# Side-chain requirements for a minibinder against CowN

The target was CowN, the N(2)-fixation sustaining protein of *Dechloromonas aromatica*. The site considered here was a mostly helical surface of aromatic and polar residues, bordered by loops from both ends of the chain.

Target sequence: MPQDCACRKTDRYVSFQDIDCTGNARRLMEHLDRQLSIPGRSTAFWEYFAKKRAGSAAAKPDDLFLIHSNINQFREFFEQWNDSDALSLLLQIEEECC

The binder was an 83-residue miniprotein of three helices.

Starting sequence: NSPAEDERQKQAHYRLMRRRLRELRRRARRLGDPKLMRFYRYLKGVYENTVDFGAMPGGFSAASVRRNYAGFERRYRAAVRSN

Structure prediction before any mutation:
């Protein structure tokens, strides 16, 4: 389960927080999509990534798995385009949703 | 790296990842641990995605595959130590 990641260091002192790994992964993908909509920011890698993300009707990959499998590419991309909010969210996903 | 050397390095890392997945599956089955089985499926997905992007023209270099393996190995080791 994406929300039940293997990382053992969940902060248990936050009274109203469940870690919403699925939701955070979706929000990171929204940041990606917004950046890719700007002319000149997509590449062949991100075009292929979009194809993998769409998947087939029977086998769509989980957003969280795609993020973890491509984490260096996400980091480099958001750094390149100075999306500090996306970088912060990526770091949160790395720490909480491993 | 030459293209042939790049491919050899990728395949070496894929073999290591597959070995870790087999070890993890065996451990999860032996312990009867559904949480560890879910983690196995998670890492298997990470492996499959790494192979897919590694095979793509203009996709992962051997260096990118190596970095993914390092993160994969770190996660594997943490899960095994906790169980």
């Amino acid at each position: 389960m994406p929300q039940d990641c293997a990382c053992r260091k969940t902060d248990r002192y936050v009274s109203f927080q469940d870690i919403d790994c699925t939701g955070n992964a979706r929000r990171l993908m929204e940041h990606l999509d917004r950046q890719l909509s700007i002319p000149g920011r997509s590449t062949a890698f991100w075009e292929y990534f979009a194809k993998k993300r769409a998947g087939s009707a029977a086998a769509k990959p989980d957003d969280l798995f795609l993020i973890h499998s491509n984490i260096n590419q996400f980091r480099e991309f958001f750094e390149q385009w100075n999306d500090s909010d996306a970088l912060s969210l990526l770091l949160q996903i790395e720490e909480e949703c491993c | 790296n030459s293209p042939a050397e790049d491919e050899r390095q990728k395949q070496a890392h894929y073999r290591l990842m597959r070995r870790r997945l087999r070890e993890l599956r065996r451990r999860a089955r032996r312990l009867g641990d559904p949480k560890l089985m879910r983690f196995y499926r998670y890492l298997k997905g990470v492996y499959e995605n790494t192979v897919d992007f590694g095979a793509m023209p203009g996709g992962f270099s051997a260096a990118s595959v190596r970095r993914n393996y390092a993160g994969f190995e770190r996660r594997y080791r943490a899960a095994v130590r906790s169980n």

All structures and outcomes below were computed by a structure prediction model rather than measured, and real binding may differ. Each variant was made from, and compared with, the best design so far, termed the baseline. All swaps were made in the binder. The starting design, which served as the first baseline, could not be placed on CowN with confidence.

## The binder's helices and loops

The first variant combined Tyr14→Phe in helix 1 with Asp52→Glu in helix 2, and predicted affinity remained equally poor. One swap removed a hydroxyl and the other lengthened an acidic side chain, but the binder still had no reliable position on the target.

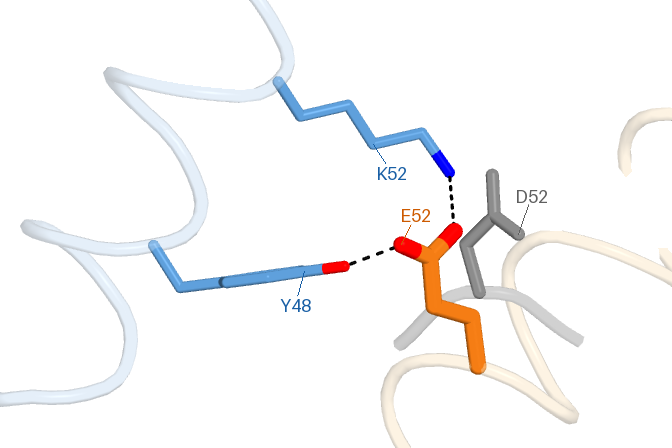
Asp52→Glu beside target Tyr48 and Lys52, with the old side chain in gray, the new one in orange and target residues in blue. Throughout, dashed lines are the polar contacts of just the one model drawn; the text goes by what most predictions agree on, which may be fewer bonds.

Phe53→His, in helix 2, left predicted affinity unchanged. The ring became smaller and more polar, but with neither version confidently docked, their contacts could not be compared.

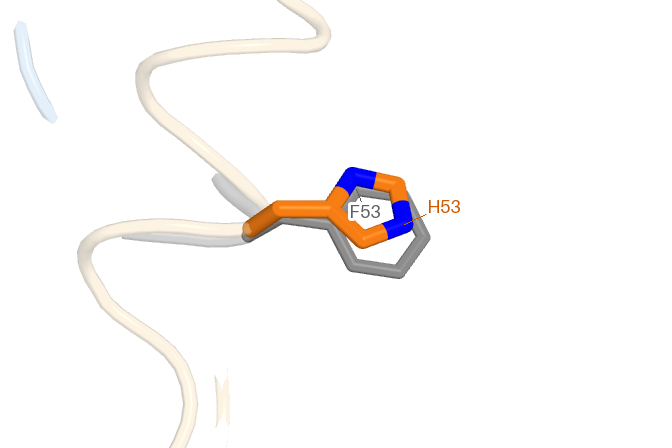
Phe53→His, with the old binder laid onto the new pose and no target residue near enough to draw.

With Ala63→Lys in helix 3, predicted affinity was again no higher. A long, positively charged side chain in place of a methyl group did not settle the binder onto CowN.

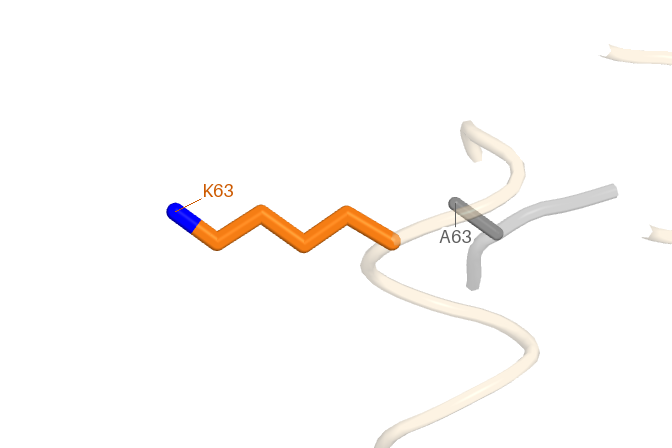
Ala63→Lys, with no target residue close enough to be shown.

Val46→Ile in helix 2 was paired with Met56→Leu in the following loop, and predicted affinity stayed as poor as before. Both swaps altered shape while preserving hydrophobic character, and no defined interface emerged.

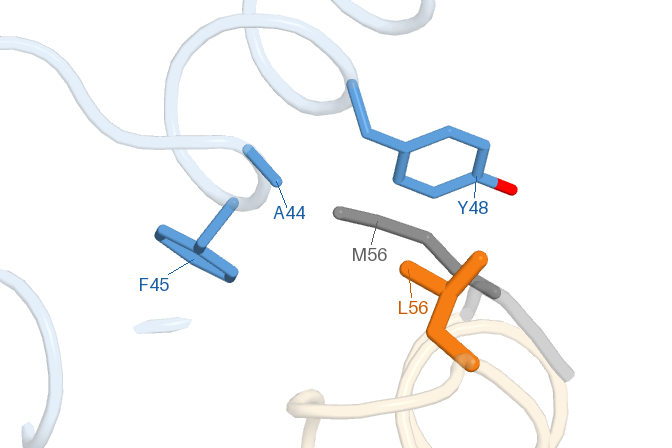
Met56→Leu with target Ala44, Phe45 and Tyr48.

Combining Met56→Leu with Phe39→Trp in helix 2 also made no difference to predicted affinity. The indole offered more surface for burial than the phenyl ring, yet the binder's placement remained uncertain.

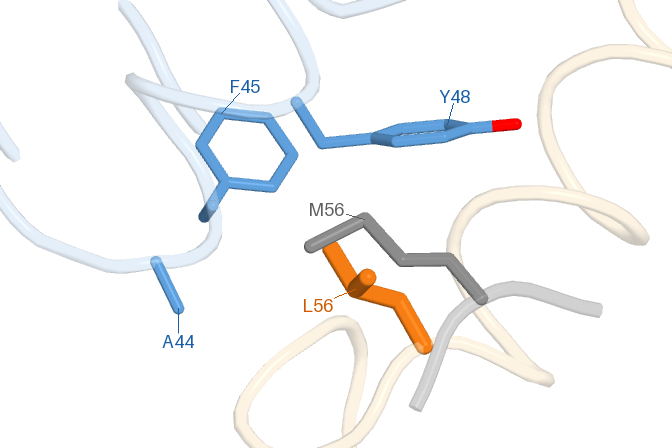
The Met56→Leu swap of this pair, near target Ala44, Phe45 and Tyr48.

Two helix 2 swaps, Phe39→Ala and Asn49→Gln, left predicted affinity at the same low level. Removing a ring and extending an amide produced no dependable contacts.

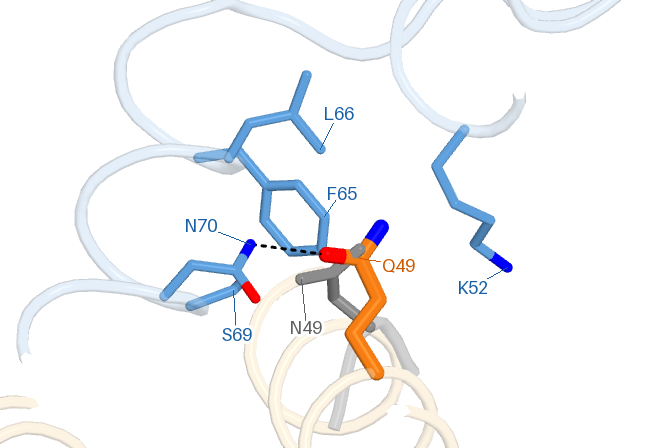
Asn49→Gln among target Lys52, Phe65, Leu66, Ser69 and Asn70.

Arg38→Gln, also in helix 2, had no effect on predicted affinity. Replacing a positive charge with a neutral amide left the docking unresolved, and the starting design remained the baseline.

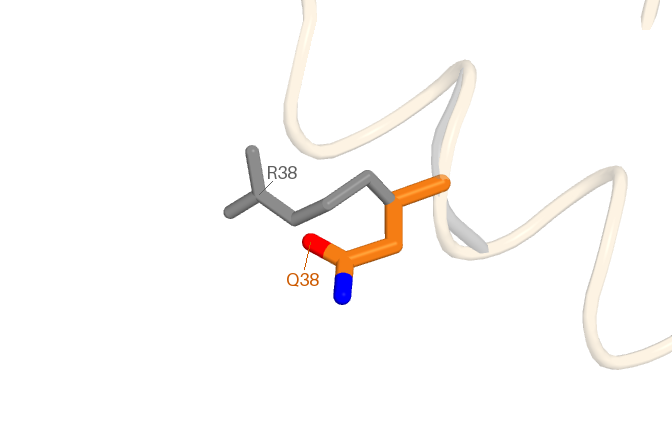
Arg38→Gln, with the old binder superimposed on the new pose and no target residue in drawing range.

## The target's terminal loops and the Phe65 patch

The next variant carried Asp33→Ser, in the loop before helix 2, and Ala78→Lys, in helix 3, and its predicted affinity was higher. The binder now adopted a credible pose, in which Lys78 lay against target Arg8 while Ser33 made no persistent contact. Since lysine and arginine are both positive, their contact probably involved the hydrocarbon parts of the side chains. Neither swap was tested alone, so the credit could not be divided, and both entered the baseline.

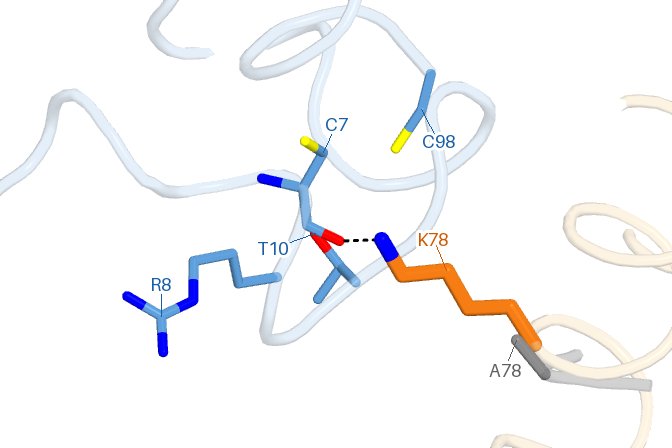
Ala78→Lys with target Cys7, Arg8, Thr10 and Cys98.

Gly45→Trp in helix 2, together with Lys78→Leu, gave lower predicted affinity. In the baseline, Gly45 had just grazed target Phe65 and Lys78 had rested on target Arg8, whereas the variant could no longer be placed reliably. An indole may not have fitted where helix 2 passed close to the target, although the loss of the lysine could also have been responsible.

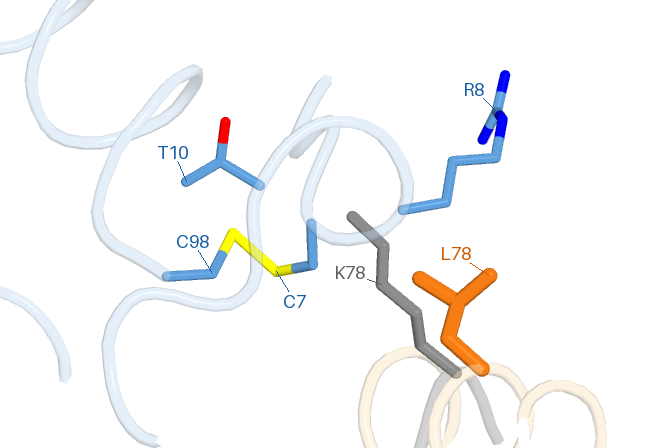
Lys78→Leu near target Cys7, Arg8, Thr10 and Cys98.

When Val46→Ile was combined with Asp52→Glu, predicted affinity was about the same. Ile46 packed against target Phe65, which valine had only brushed. Glu52 retained the aspartate's hydrogen bond and packing with target Tyr48 and its salt bridge to target Lys52, and added packing against that lysine. Elsewhere, binder Arg67 gained a hydrogen bond to target Asn72, while binder Asn49 lost one to target Lys52. These and other gains and losses appeared to cancel, and neither swap was kept.

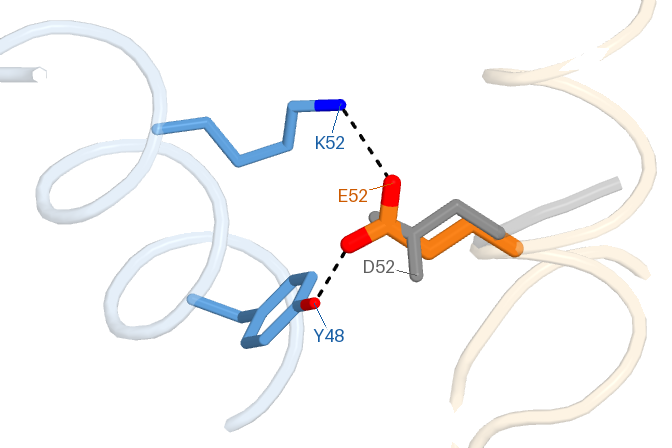
Asp52→Glu facing target Tyr48 and Lys52.

Tyr42→Trp, a single swap in helix 2, resulted in higher predicted affinity. Tryptophan lay against target Phe65 and His68, as tyrosine had, while the pose shifted and binder Lys78 left target Arg8. The larger ring plausibly covered the same aromatic patch more completely. Trp42 was carried forward in the new baseline.

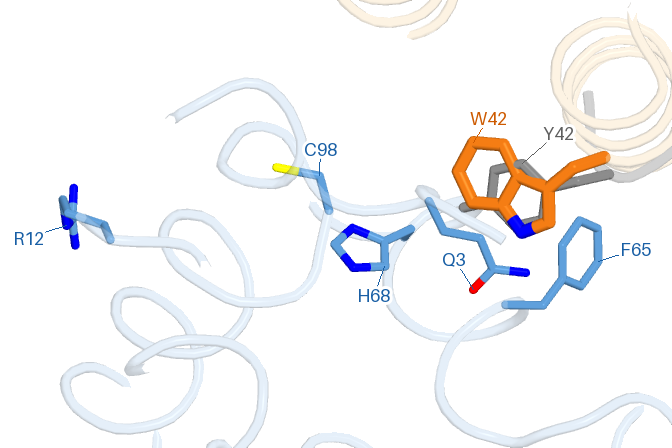
Tyr42→Trp with target Phe65, His68 and Cys98, as well as Gln3 and Arg12.

## Helix 2 and the surface around target Tyr48

Phe53→Trp with Lys78→Phe made predicted affinity far lower. Baseline Phe53 had nestled among target Phe45, Tyr48, Phe49 and Lys52, and Lys78 had come to rest on target Cys5, hydrogen bonding to its backbone. The variant had no trustworthy pose. Tryptophan may have crowded the aromatic cluster, and a phenylalanine side chain could not donate the lysine's hydrogen bond, but the two effects were not separable.

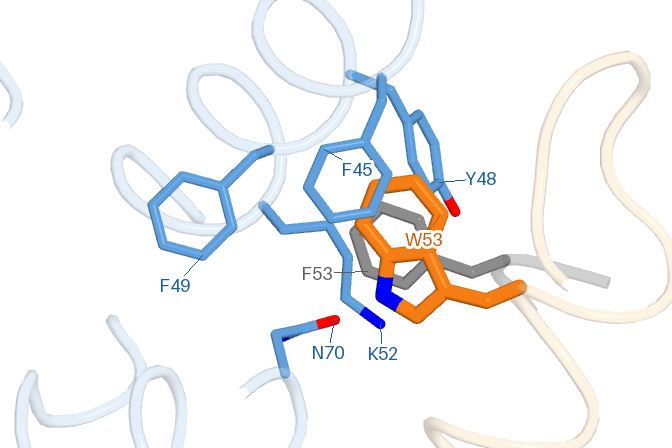
Phe53→Trp among target Phe45, Tyr48, Phe49, Lys52 and Asn70.

For Phe53→Met with the loop swap Gly59→Leu, predicted affinity was essentially unchanged. Met53 kept only target Phe45 and Tyr48 as partners, while Leu59 packed against target Ala44 and Phe45, where glycine had scarcely reached the latter. In the shifted pose, binder Lys35 and Phe39 met the target's terminal loops, but the losses included the salt bridge of binder Asp52 and the packing of binder Phe60 on target Phe45. Contact seemed merely to have been redistributed, and the baseline stood.

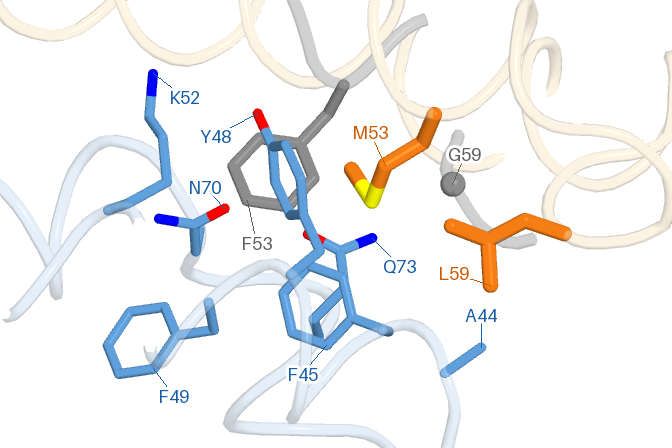
Phe53→Met and Gly59→Leu with target residues including Ala44, Phe45, Tyr48 and Phe49.

Asp52→Glu on its own led to lower predicted affinity. Glutamate preserved the hydrogen bond to target Tyr48 and the salt bridge to target Lys52, but no longer packed against the tyrosine, and binder Phe53 lost target Phe49. New contacts, including a salt bridge from binder Arg38 to target Asp4, did not compensate. The earlier variant with Glu52 and Ile46 had kept the Tyr48 packing and held level, which suggested that a close fit against this ring mattered.

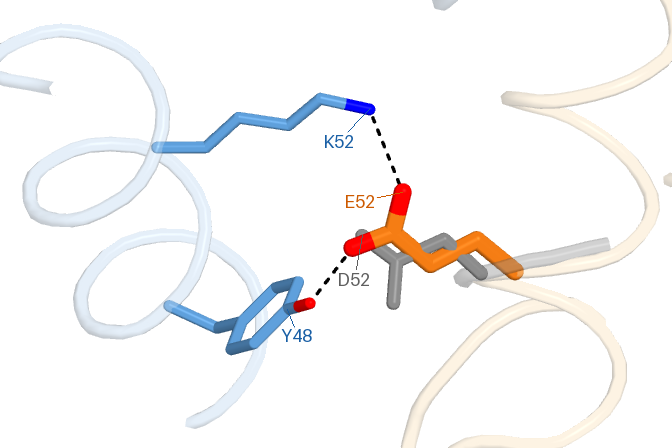
The single Asp52→Glu swap, with target Tyr48 and Lys52.

The adjacent swaps Asp52→Gln and Phe53→Asp gave a much lower predicted affinity, and the model could no longer position the binder with confidence. One swap neutralized the charge facing target Lys52, while the other put a carboxylate where a ring had met the target's aromatic cluster. Stripping water from that carboxylate would probably have been costly, though either swap may have contributed.

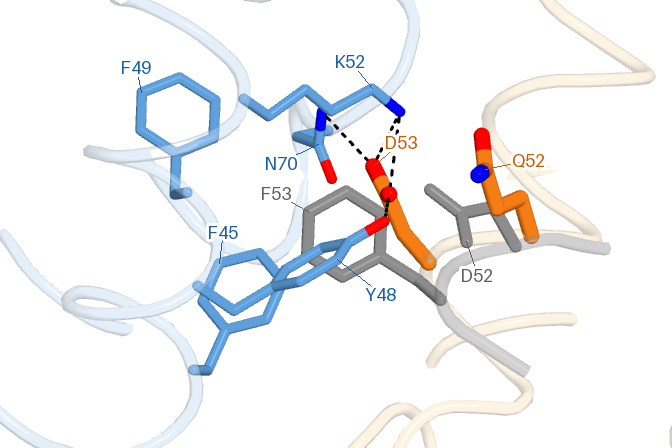
Asp52→Gln and Phe53→Asp beside target Phe45, Tyr48, Phe49, Lys52 and Asn70.

After Gly45→Val, predicted affinity was far lower. The glycine's glancing contact with target Phe65 gave way to an unresolved pose. Together with the earlier Trp45 variant, this suggested that glycine allowed helix 2 to approach the target closely, leaving little room for a bulky side chain.

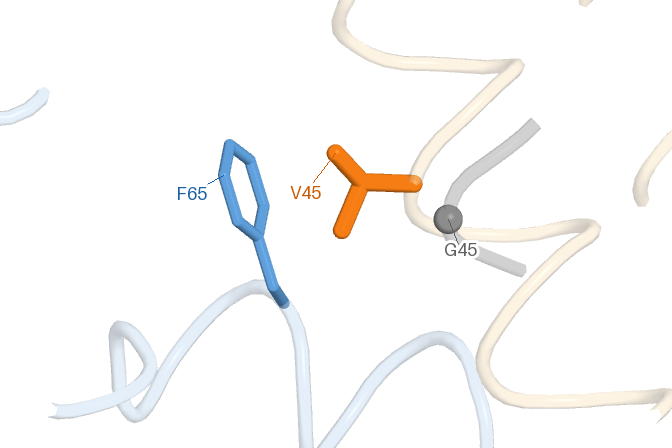
Gly45→Val opposite target Phe65.

Gln11→Glu in helix 1 and Tyr47→Arg in helix 2 left predicted affinity roughly where it had been. Neither position touched the target consistently, before or after. Binder Lys35 and Phe39 gained contacts with the target's N-terminal loop, while binder Asn49 lost its hydrogen bond to target Lys52 and binder Phe53 parted from target Phe49. The swaps were not retained.

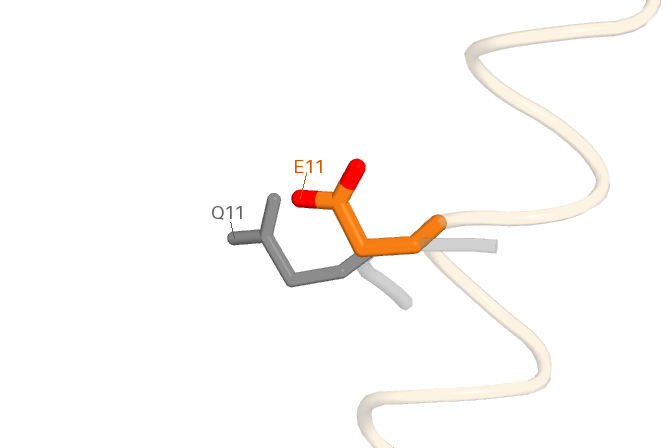
Gln11→Glu, with no target residue near enough to appear.

Asp52→Ala sent predicted affinity much lower, and the binder lost its defined placement. A methyl group could form neither the hydrogen bond to target Tyr48 nor the salt bridge to target Lys52. Glutamate had kept both at a smaller cost, so polar anchoring at this position appeared important to the baseline.

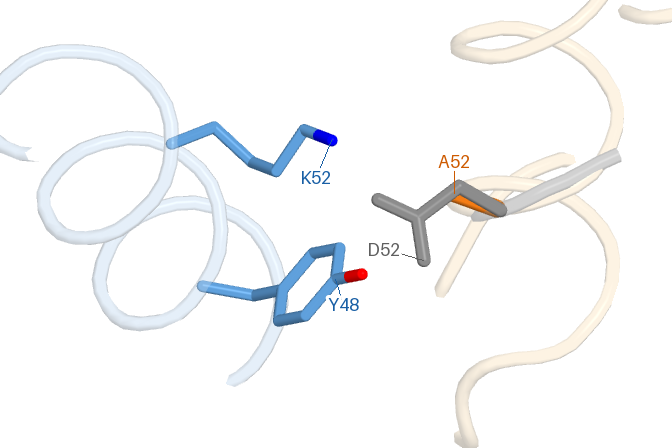
Asp52→Ala next to target Tyr48 and Lys52.

With Phe53→Val and Met56→Leu together, predicted affinity was far higher, and both swaps were kept. Val53 packed against target Phe45 and Tyr48 but gave up target Phe49 and Lys52. Leu56 only skimmed target Ala44 and Tyr48, on which methionine had rested. As the pose shifted, binder Trp42 gained a backbone hydrogen bond to target Ser69 and packing against target Cys98, and binder Val46 settled onto the same serine. Binder Asn49 lost its packing there and its hydrogen bond to target Lys52, and the salt bridge of binder Asp52 disappeared.

The reduced contacts at the swapped positions did not themselves explain the gain; more compact side chains may have let helix 2 seat better. Met56→Leu had not helped in the early, undocked variants, but its share here was not isolated.

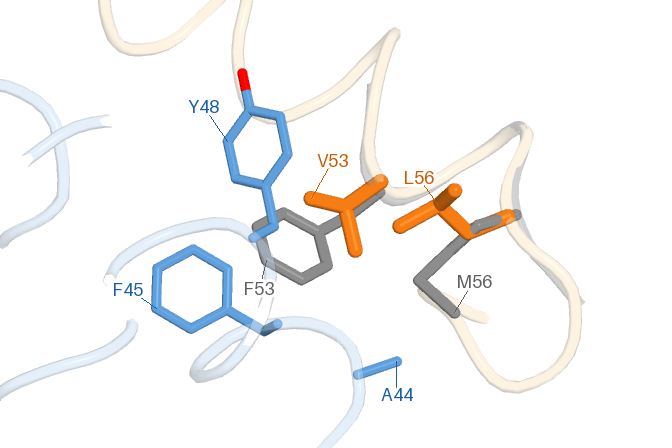
Phe53→Val and Met56→Leu with target Ala44, Phe45 and Tyr48, the old binder laid onto the new pose.

## The interface as a whole

The best design overall carried Asp33→Ser, Tyr42→Trp, Phe53→Val, Met56→Leu and Ala78→Lys. Its predicted affinity was far higher than that of the start, and its interface was modelled with confidence.

Final sequence: NSPAEDERQKQAHYRLMRRRLRELRRRARRLGSPKLMRFYRWLKGVYENTVDVGALPGGFSAASVRRNYAGFERRYRKAVRSN

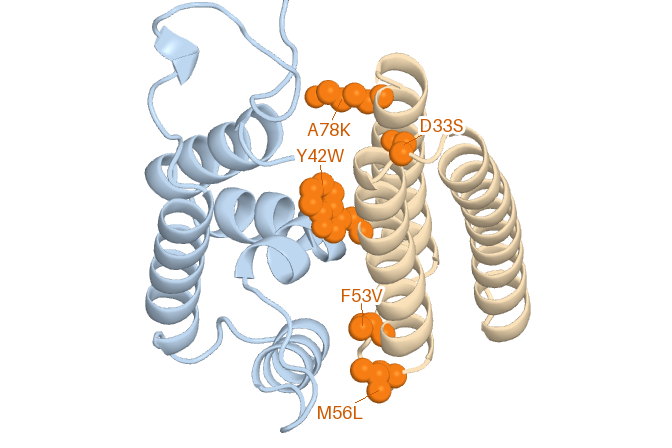
The whole final complex, with the target in pale blue, the binder in pale orange and side chains that differ from the start as orange spheres.

Helix 2 formed the core of the interface, and the predictions favored a large aromatic residue at binder position 42, where tryptophan met target Phe65, His68 and Cys98. They also favored glycine at 45, a short acid at 52 to engage target Tyr48, and a compact hydrophobic residue at 53, paired with leucine at 56. Along the same helix, Phe39 and Val46 supplied packing, and Asn49 hydrogen bonded to target Tyr48, Asn70 and the Ser69 backbone.

Further support came from positions that were never varied. Binder Phe60 lay against target Phe45 and Gln73. In helix 3, Arg67 formed a salt bridge with target Glu76, Asn68 hydrogen bonded to target Asn72 and Gln73, and Arg75 to the backbone of target His68. Binder Lys35 and Arg74 remained near like charges, target Arg8 and Arg75 respectively, at an untested cost.

The predictions argued against bulk at binder position 45 and against truncating Asp52, while lengthening it was neutral at best. On the less certain evidence of paired swaps, they also disfavored tryptophan or aspartate at 53 and hydrophobic replacements for Lys78. Overall, they favored a closely seated helix with side chains sized to the target's aromatic patches, flanked by polar contacts.